# Substitutions in a minibinder against Moraxella RuvC

The target is the Holliday junction nuclease RuvC from Moraxella.

Target sequence: MNILGLDPSLNNFGIAKGILTDTLSITYTDVIQHKIKKDKTKQNSRDINAALHIFRHLYPLLKDIDVIIVEVPIGSQSSRAMVSYGVCIALIGVISHFNPKVIQVSPYDVKKLVGSRTASKEDVIHWVQSKHPTLNLPKAIGKAEHIADAITAIHVGLETKQFKEYYENRSI

Starting binder sequence: NDFEDFLDQMSEFFSGNSKLQKIFKKVRDEFLKQYPGKKSDIEFAEKFLKYLIQGFQAYYDEFVN

Every structure and every effect on binding described here is computed rather than measured.

## The helical contact surfaces

The first design substitutes Leu52Trp and Tyr60Gln in the binder's third helix, where Leu52 rests on target Ala90 and Tyr60 on target Ser79 and Val83. Predicted affinity falls, leaving the starting sequence as the incumbent, the best design so far. Trp52 hydrogen-bonds to the backbone of target Gly86, but Gln60 scarcely reaches its partners, and the binder's first helix loses contacts with target Ala90 and His97. The lost packing may outweigh the new bond.

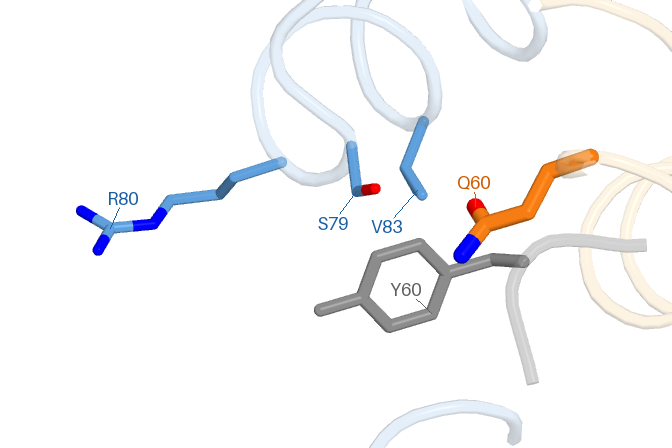
Tyr60Gln beside target Ser79, Arg80 and Val83, with the old side chain gray, the new one orange and target residues blue. The close-ups each come from a single predicted structure, whose polar contacts are dashed; some don't hold up in repeat predictions, and the text doesn't count them.

Asp41Thr alters a binder loop residue that grazes target His97 and Phe98, while Phe56Met replaces a ring lying on target Gly86. Predicted binding is far weaker. No reliable pose emerges, so contacts cannot explain the loss.

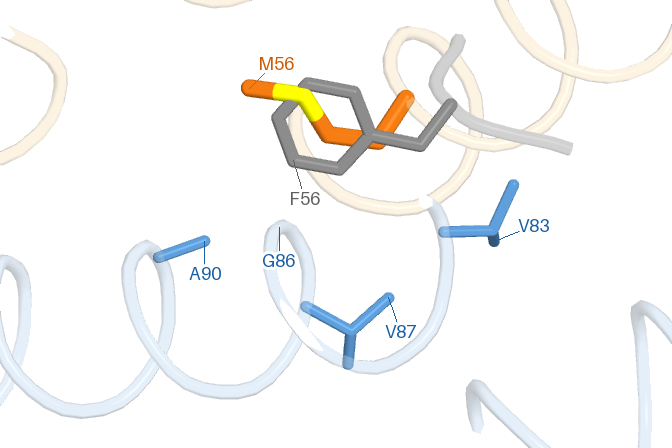
Phe56Met near target Val83, Gly86, Val87 and Ala90.

Ile42Ala shortens a side chain touching target Tyr59, and Ile53Arg replaces one lying against target Ile48 and Val87. The pair is predicted to diminish binding greatly. The binder's placement is uncertain, though lost hydrophobic surface and a charge among nonpolar neighbours are both plausible costs.

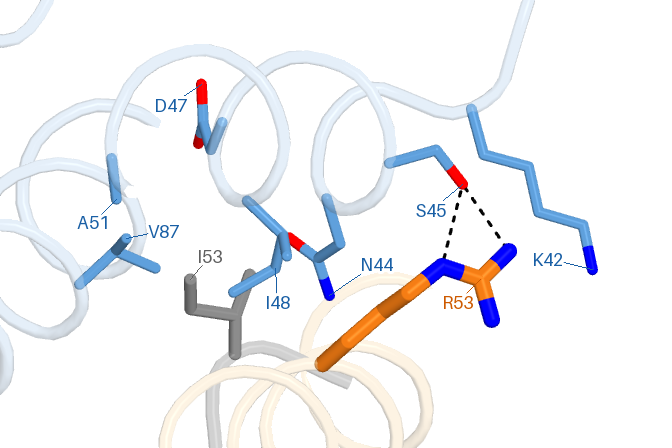
Ile53Arg among target Asp47, Ile48, Ala51 and Val87.

Asp41Ala, at the edge of target His97 and Phe98, accompanies Tyr60Phe, over target Ser79 and Val83. Predicted affinity falls steeply. Both substitutions remove polar groups, but without a dependable structure the cause remains open.

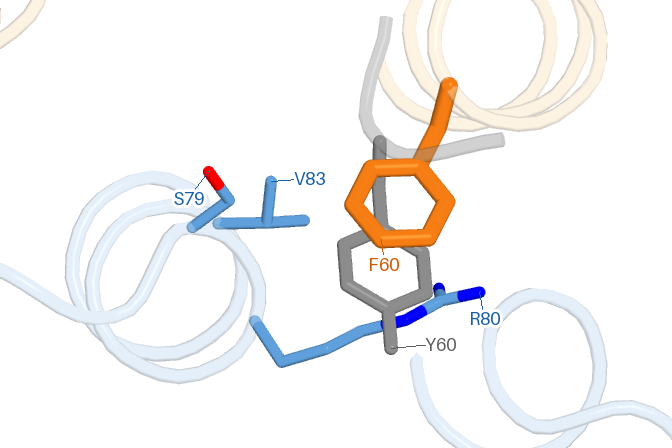
Tyr60Phe beside target Ser79, Arg80 and Val83.

The next design combines Phe6Leu and Gln57Met. Binder Phe6 covers target Gly93, Val94 and His97, and binder Gln57 hydrogen-bonds to the backbone of target Asn44. This is expected to be a weaker binder. Its pose is unresolved, but leucine's smaller surface or methionine's inability to donate that bond could contribute.

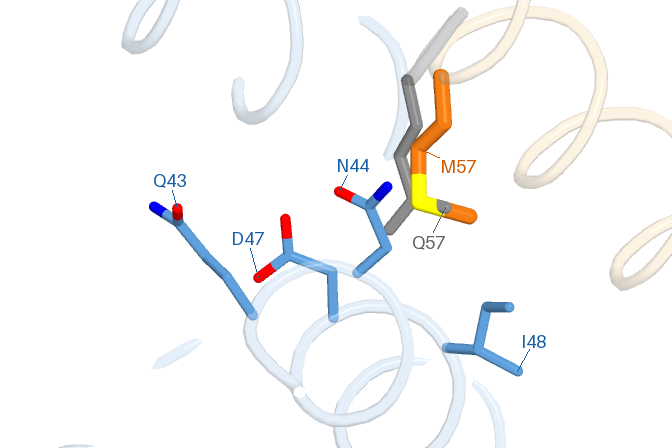
Gln57Met near target Asn44, Asp47 and Ile48.

Phe6Ala and Met10Leu alter first-helix residues that together cover target Ala90, Gly93, Val94 and His97. Predicted binding is much weaker. No trustworthy complex results; possibly the shallow surface around target Gly93 needs larger or longer side chains to cover it.

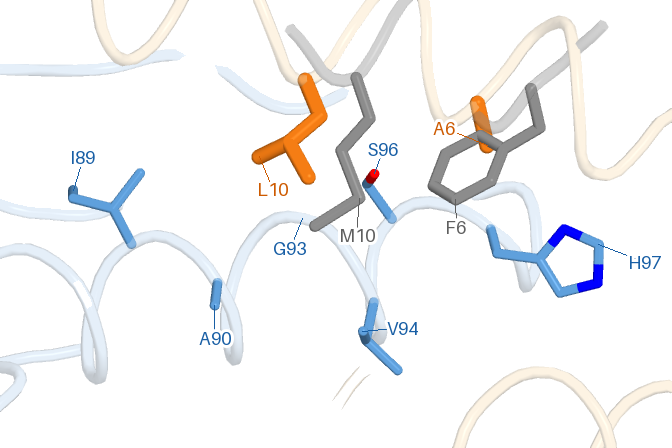
Met10Leu and Phe6Ala opposite target Ala90, Gly93, Val94 and His97.

## The binder loop and its neighbours

Asp41Glu lengthens the loop residue skirting target His97 and Phe98, while Glu46Gln neutralizes a residue that lies on target Leu52 and Phe55 and forms a salt bridge with target Arg56. The design is far inferior by the score. Losing the charge pair is a plausible cause, although no firm pose supports this and neither substitution is tested alone.

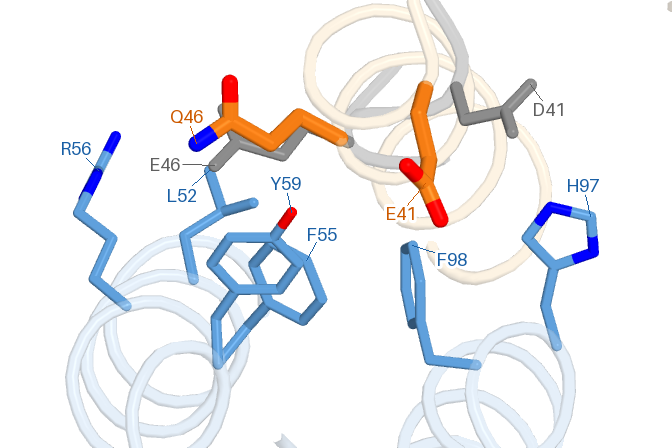
Glu46Gln and Asp41Glu with target Phe55, Arg56, His97 and Phe98.

Ser40Val replaces a loop residue with no stable target contact, and Asp41Thr replaces its neighbour, which brushes target His97 and Phe98. Predicted affinity rises sharply, and this design becomes the incumbent. Val40 now packs against target His97, while Thr41 only skims target Phe98. Elsewhere, binder Asp2 hydrogen-bonds to target His97, and binder Phe13 and Leu20 reach target Gln104 and Gly86, respectively, although binder Phe3 leaves target His97 and binder Phe6 leaves target Gly93. The more hydrophobic loop may seat the binder better, but the credit belongs to the pair.

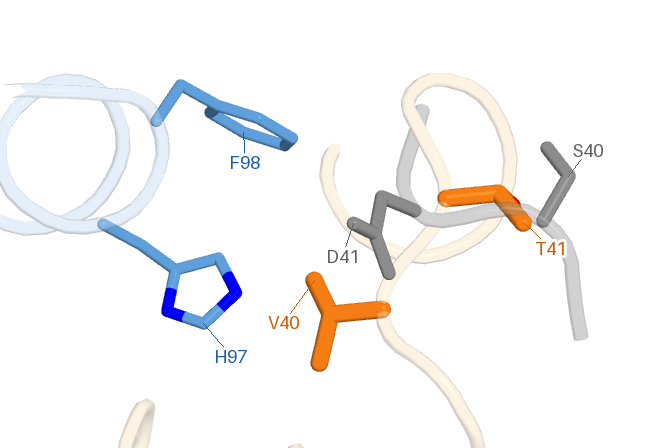
Ser40Val and Asp41Thr near target His97 and Phe98, with the old binder superimposed on the new pose.

On this background, Gln9Arg changes a residue just within reach of target Ser96 and His97, and Ile42Pro one resting on target Phe55 and Tyr59. The pair is predicted to boost binding, and both substitutions join the incumbent. Arg9 packs against target Ser96, and Pro42 keeps both aromatic partners. Arginine's reach may help, as may proline's rigidity at the start of the third helix.

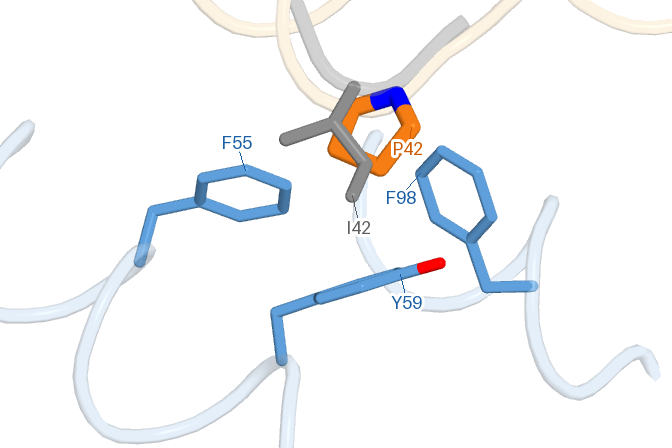
Ile42Pro beside target Phe55, Tyr59 and Phe98.

## The target surface around Met82 and Gly86

Phe14His alters a ring touching target Ile89 and Ala90, and Tyr60Phe one touching target Ser79, Arg80 and Val83. Predicted binding is weaker than the incumbent's. His14 keeps its partners, Phe60 trades target Arg80 for Met82, and binder Asp61 gains a hydrogen bond to target Asn44. A polar ring on a hydrophobic patch, or the missing tyrosine hydroxyl, may be responsible.

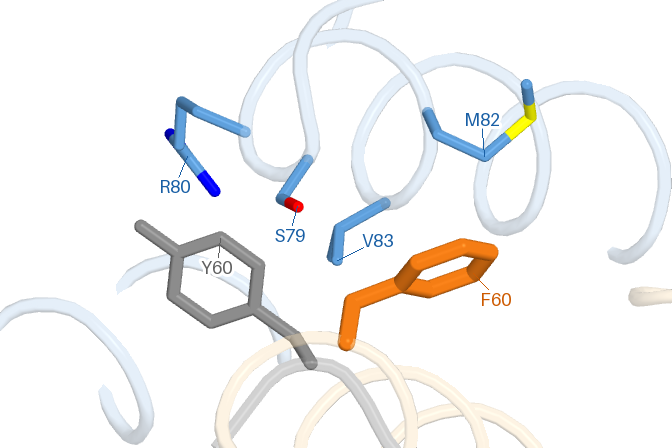
Tyr60Phe with target Ser79, Arg80, Met82 and Val83.

Phe56Ala removes the ring over target Gly86, while Val64Tyr enlarges a residue with no lasting target contact. Predicted affinity falls markedly. Ala56 merely grazes target Val83, and Tyr64 reaches target Ser79. Because glycine has no side chain, it probably leaves a hollow that alanine cannot fill.

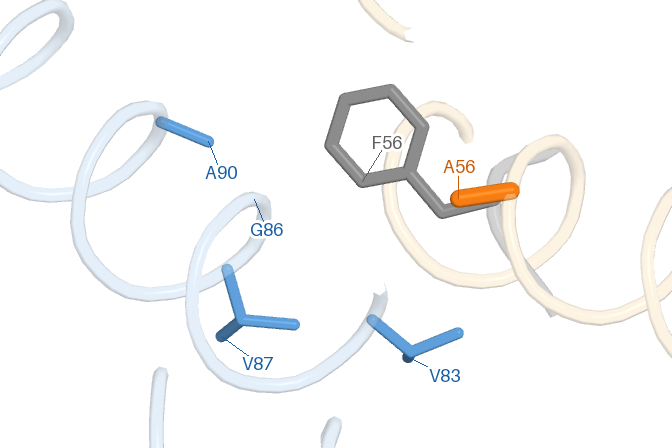
Phe56Ala opposite target Val83, Gly86, Val87 and Ala90.

Phe56Met, again over target Gly86, is paired with Gln57Asn, where glutamine touches target Ile48 and bonds to the backbone of target Asn44. Predicted binding is essentially unchanged, and the incumbent stays. Met56 spans target Gly86 and Val87, and Asn57 hydrogen-bonds to target Asn44 and Asp47. Each appears to preserve its predecessor's role, although the contacts do not explain why Phe56Met fares so differently with Asp41Thr on the starting sequence.

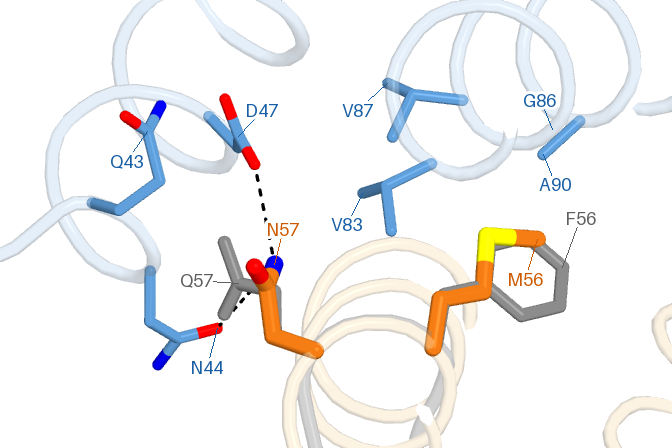
Gln57Asn and Phe56Met near target Asn44, Asp47, Gly86 and Val87.

Another design joins the same Phe56Met substitution to Tyr59Glu, replacing a binder ring that rests on target Met82. Predicted affinity holds about level, and neither change is kept. Met56 again covers target Gly86 and Val87, while Glu59 makes no persistent contact, suggesting that the tyrosine is dispensable here.

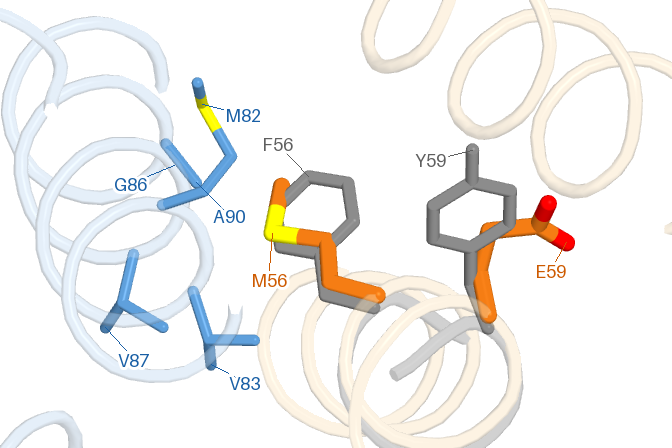
Phe56Met and Tyr59Glu with target Met82, Gly86 and Val87.

## The patch around target Arg56

Arg9His changes the residue on target Ser96, and Glu46Tyr replaces the salt-bridge partner of target Arg56. This is expected to be a far weaker binder. His9 and Tyr46 hydrogen-bond to those respective residues, but the salt bridge disappears, as do the bond from binder Asp2 to target His97 and some third-helix packing. Neutral hydrogen bonds seem a poor exchange for these losses.

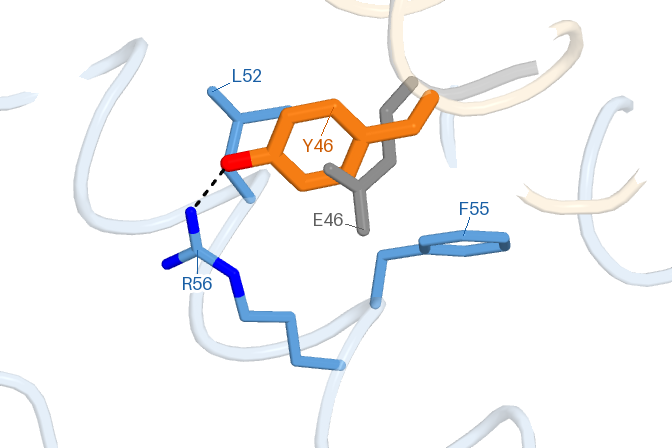
Glu46Tyr beside target Leu52, Phe55 and Arg56.

Val40Ile enlarges the loop residue on target His97, and Glu46Arg reverses the charge facing target Arg56. The design is inferior by the score. Ile40 retains its contact and Arg46 still lies on target Leu52 and Phe55, but its positive charge sits close to target Arg56, probably turning attraction into repulsion.

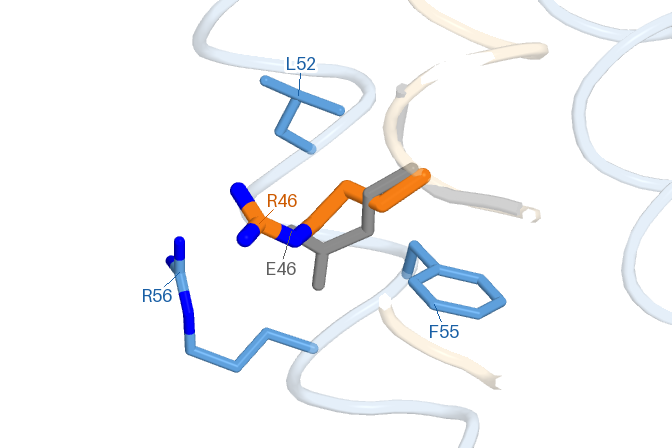
Glu46Arg beside target Leu52, Phe55 and Arg56.

## Along the target helix from Met82 to Phe98

Met10Ile alters a residue spanning target Ala90, Gly93 and Val94, and Thr41Ile one at the fringe of target Phe98. The pair is predicted to diminish binding. Ile41 remains peripheral, while Ile10 loses target Ala90, which binder Leu52 now touches. Branched isoleucine may lack methionine's flexible reach.

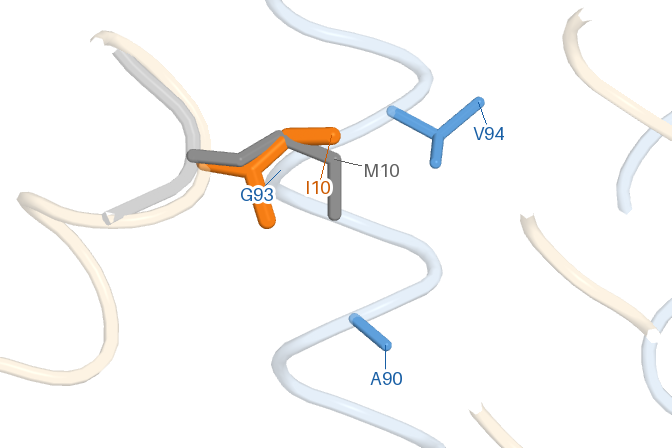
Met10Ile opposite target Ala90, Gly93 and Val94.

Lys19Ile replaces a second-helix residue lying on target Met82, and Gln54Ser shortens one touching target Ile48. Predicted binding stays about the same, so the incumbent is retained. Ile19 keeps its contact, whereas Ser54 nearly loses its own. Either both positions are tolerant or the effects offset each other.

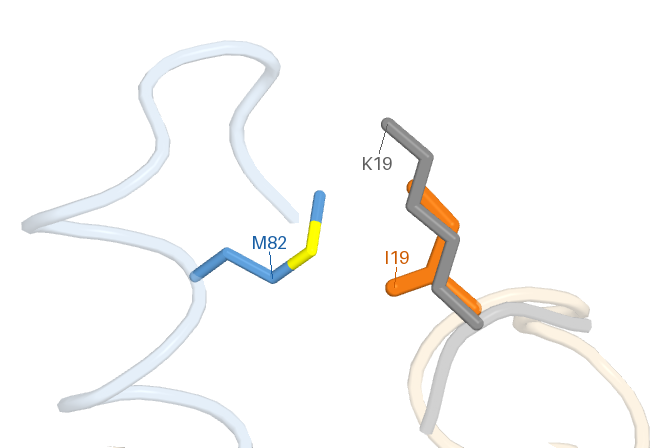
Lys19Ile beside target Met82.

## The interface as a whole

The best design overall carries Gln9Arg, Ser40Val, Asp41Thr and Ile42Pro, and its predicted binding is far stronger than that of the starting sequence.

Final binder sequence: NDFEDFLDRMSEFFSGNSKLQKIFKKVRDEFLKQYPGKKVTPEFAEKFLKYLIQGFQAYYDEFVN

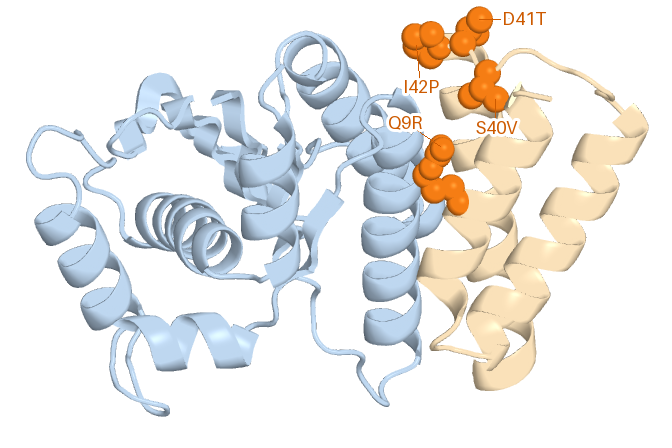
The final complex, with the target pale blue, the binder pale orange and side chains that differ from the start as orange spheres.

The predictions favor broad hydrophobic coverage of the target helix bearing Gly86, Ala90 and Gly93. Binder Phe6, Met10, Phe13, Phe14, Leu20, Leu49, Ile53 and Phe56 supply it, with Tyr60 near target Val83. Binder position 56 appears to need bulk, from phenylalanine or, in the improved background, methionine.

Around this core, they favor binder Glu46 opposite target Arg56 and a hydrogen-bonding amide at position 57 near target Asn44. The modelled gains come in pairs: Val40 with Thr41 beside target His97 and Phe98, and Arg9 on target Ser96 with Pro42 on target Phe55 and Tyr59. Binder positions 19, 54 and 59 seem permissive.

The predictions disfavor shrinking the core side chains or making them polar, replacing binder Tyr60, and removing or reversing the negative charge at binder position 46, although each of these preferences is inferred from paired substitutions.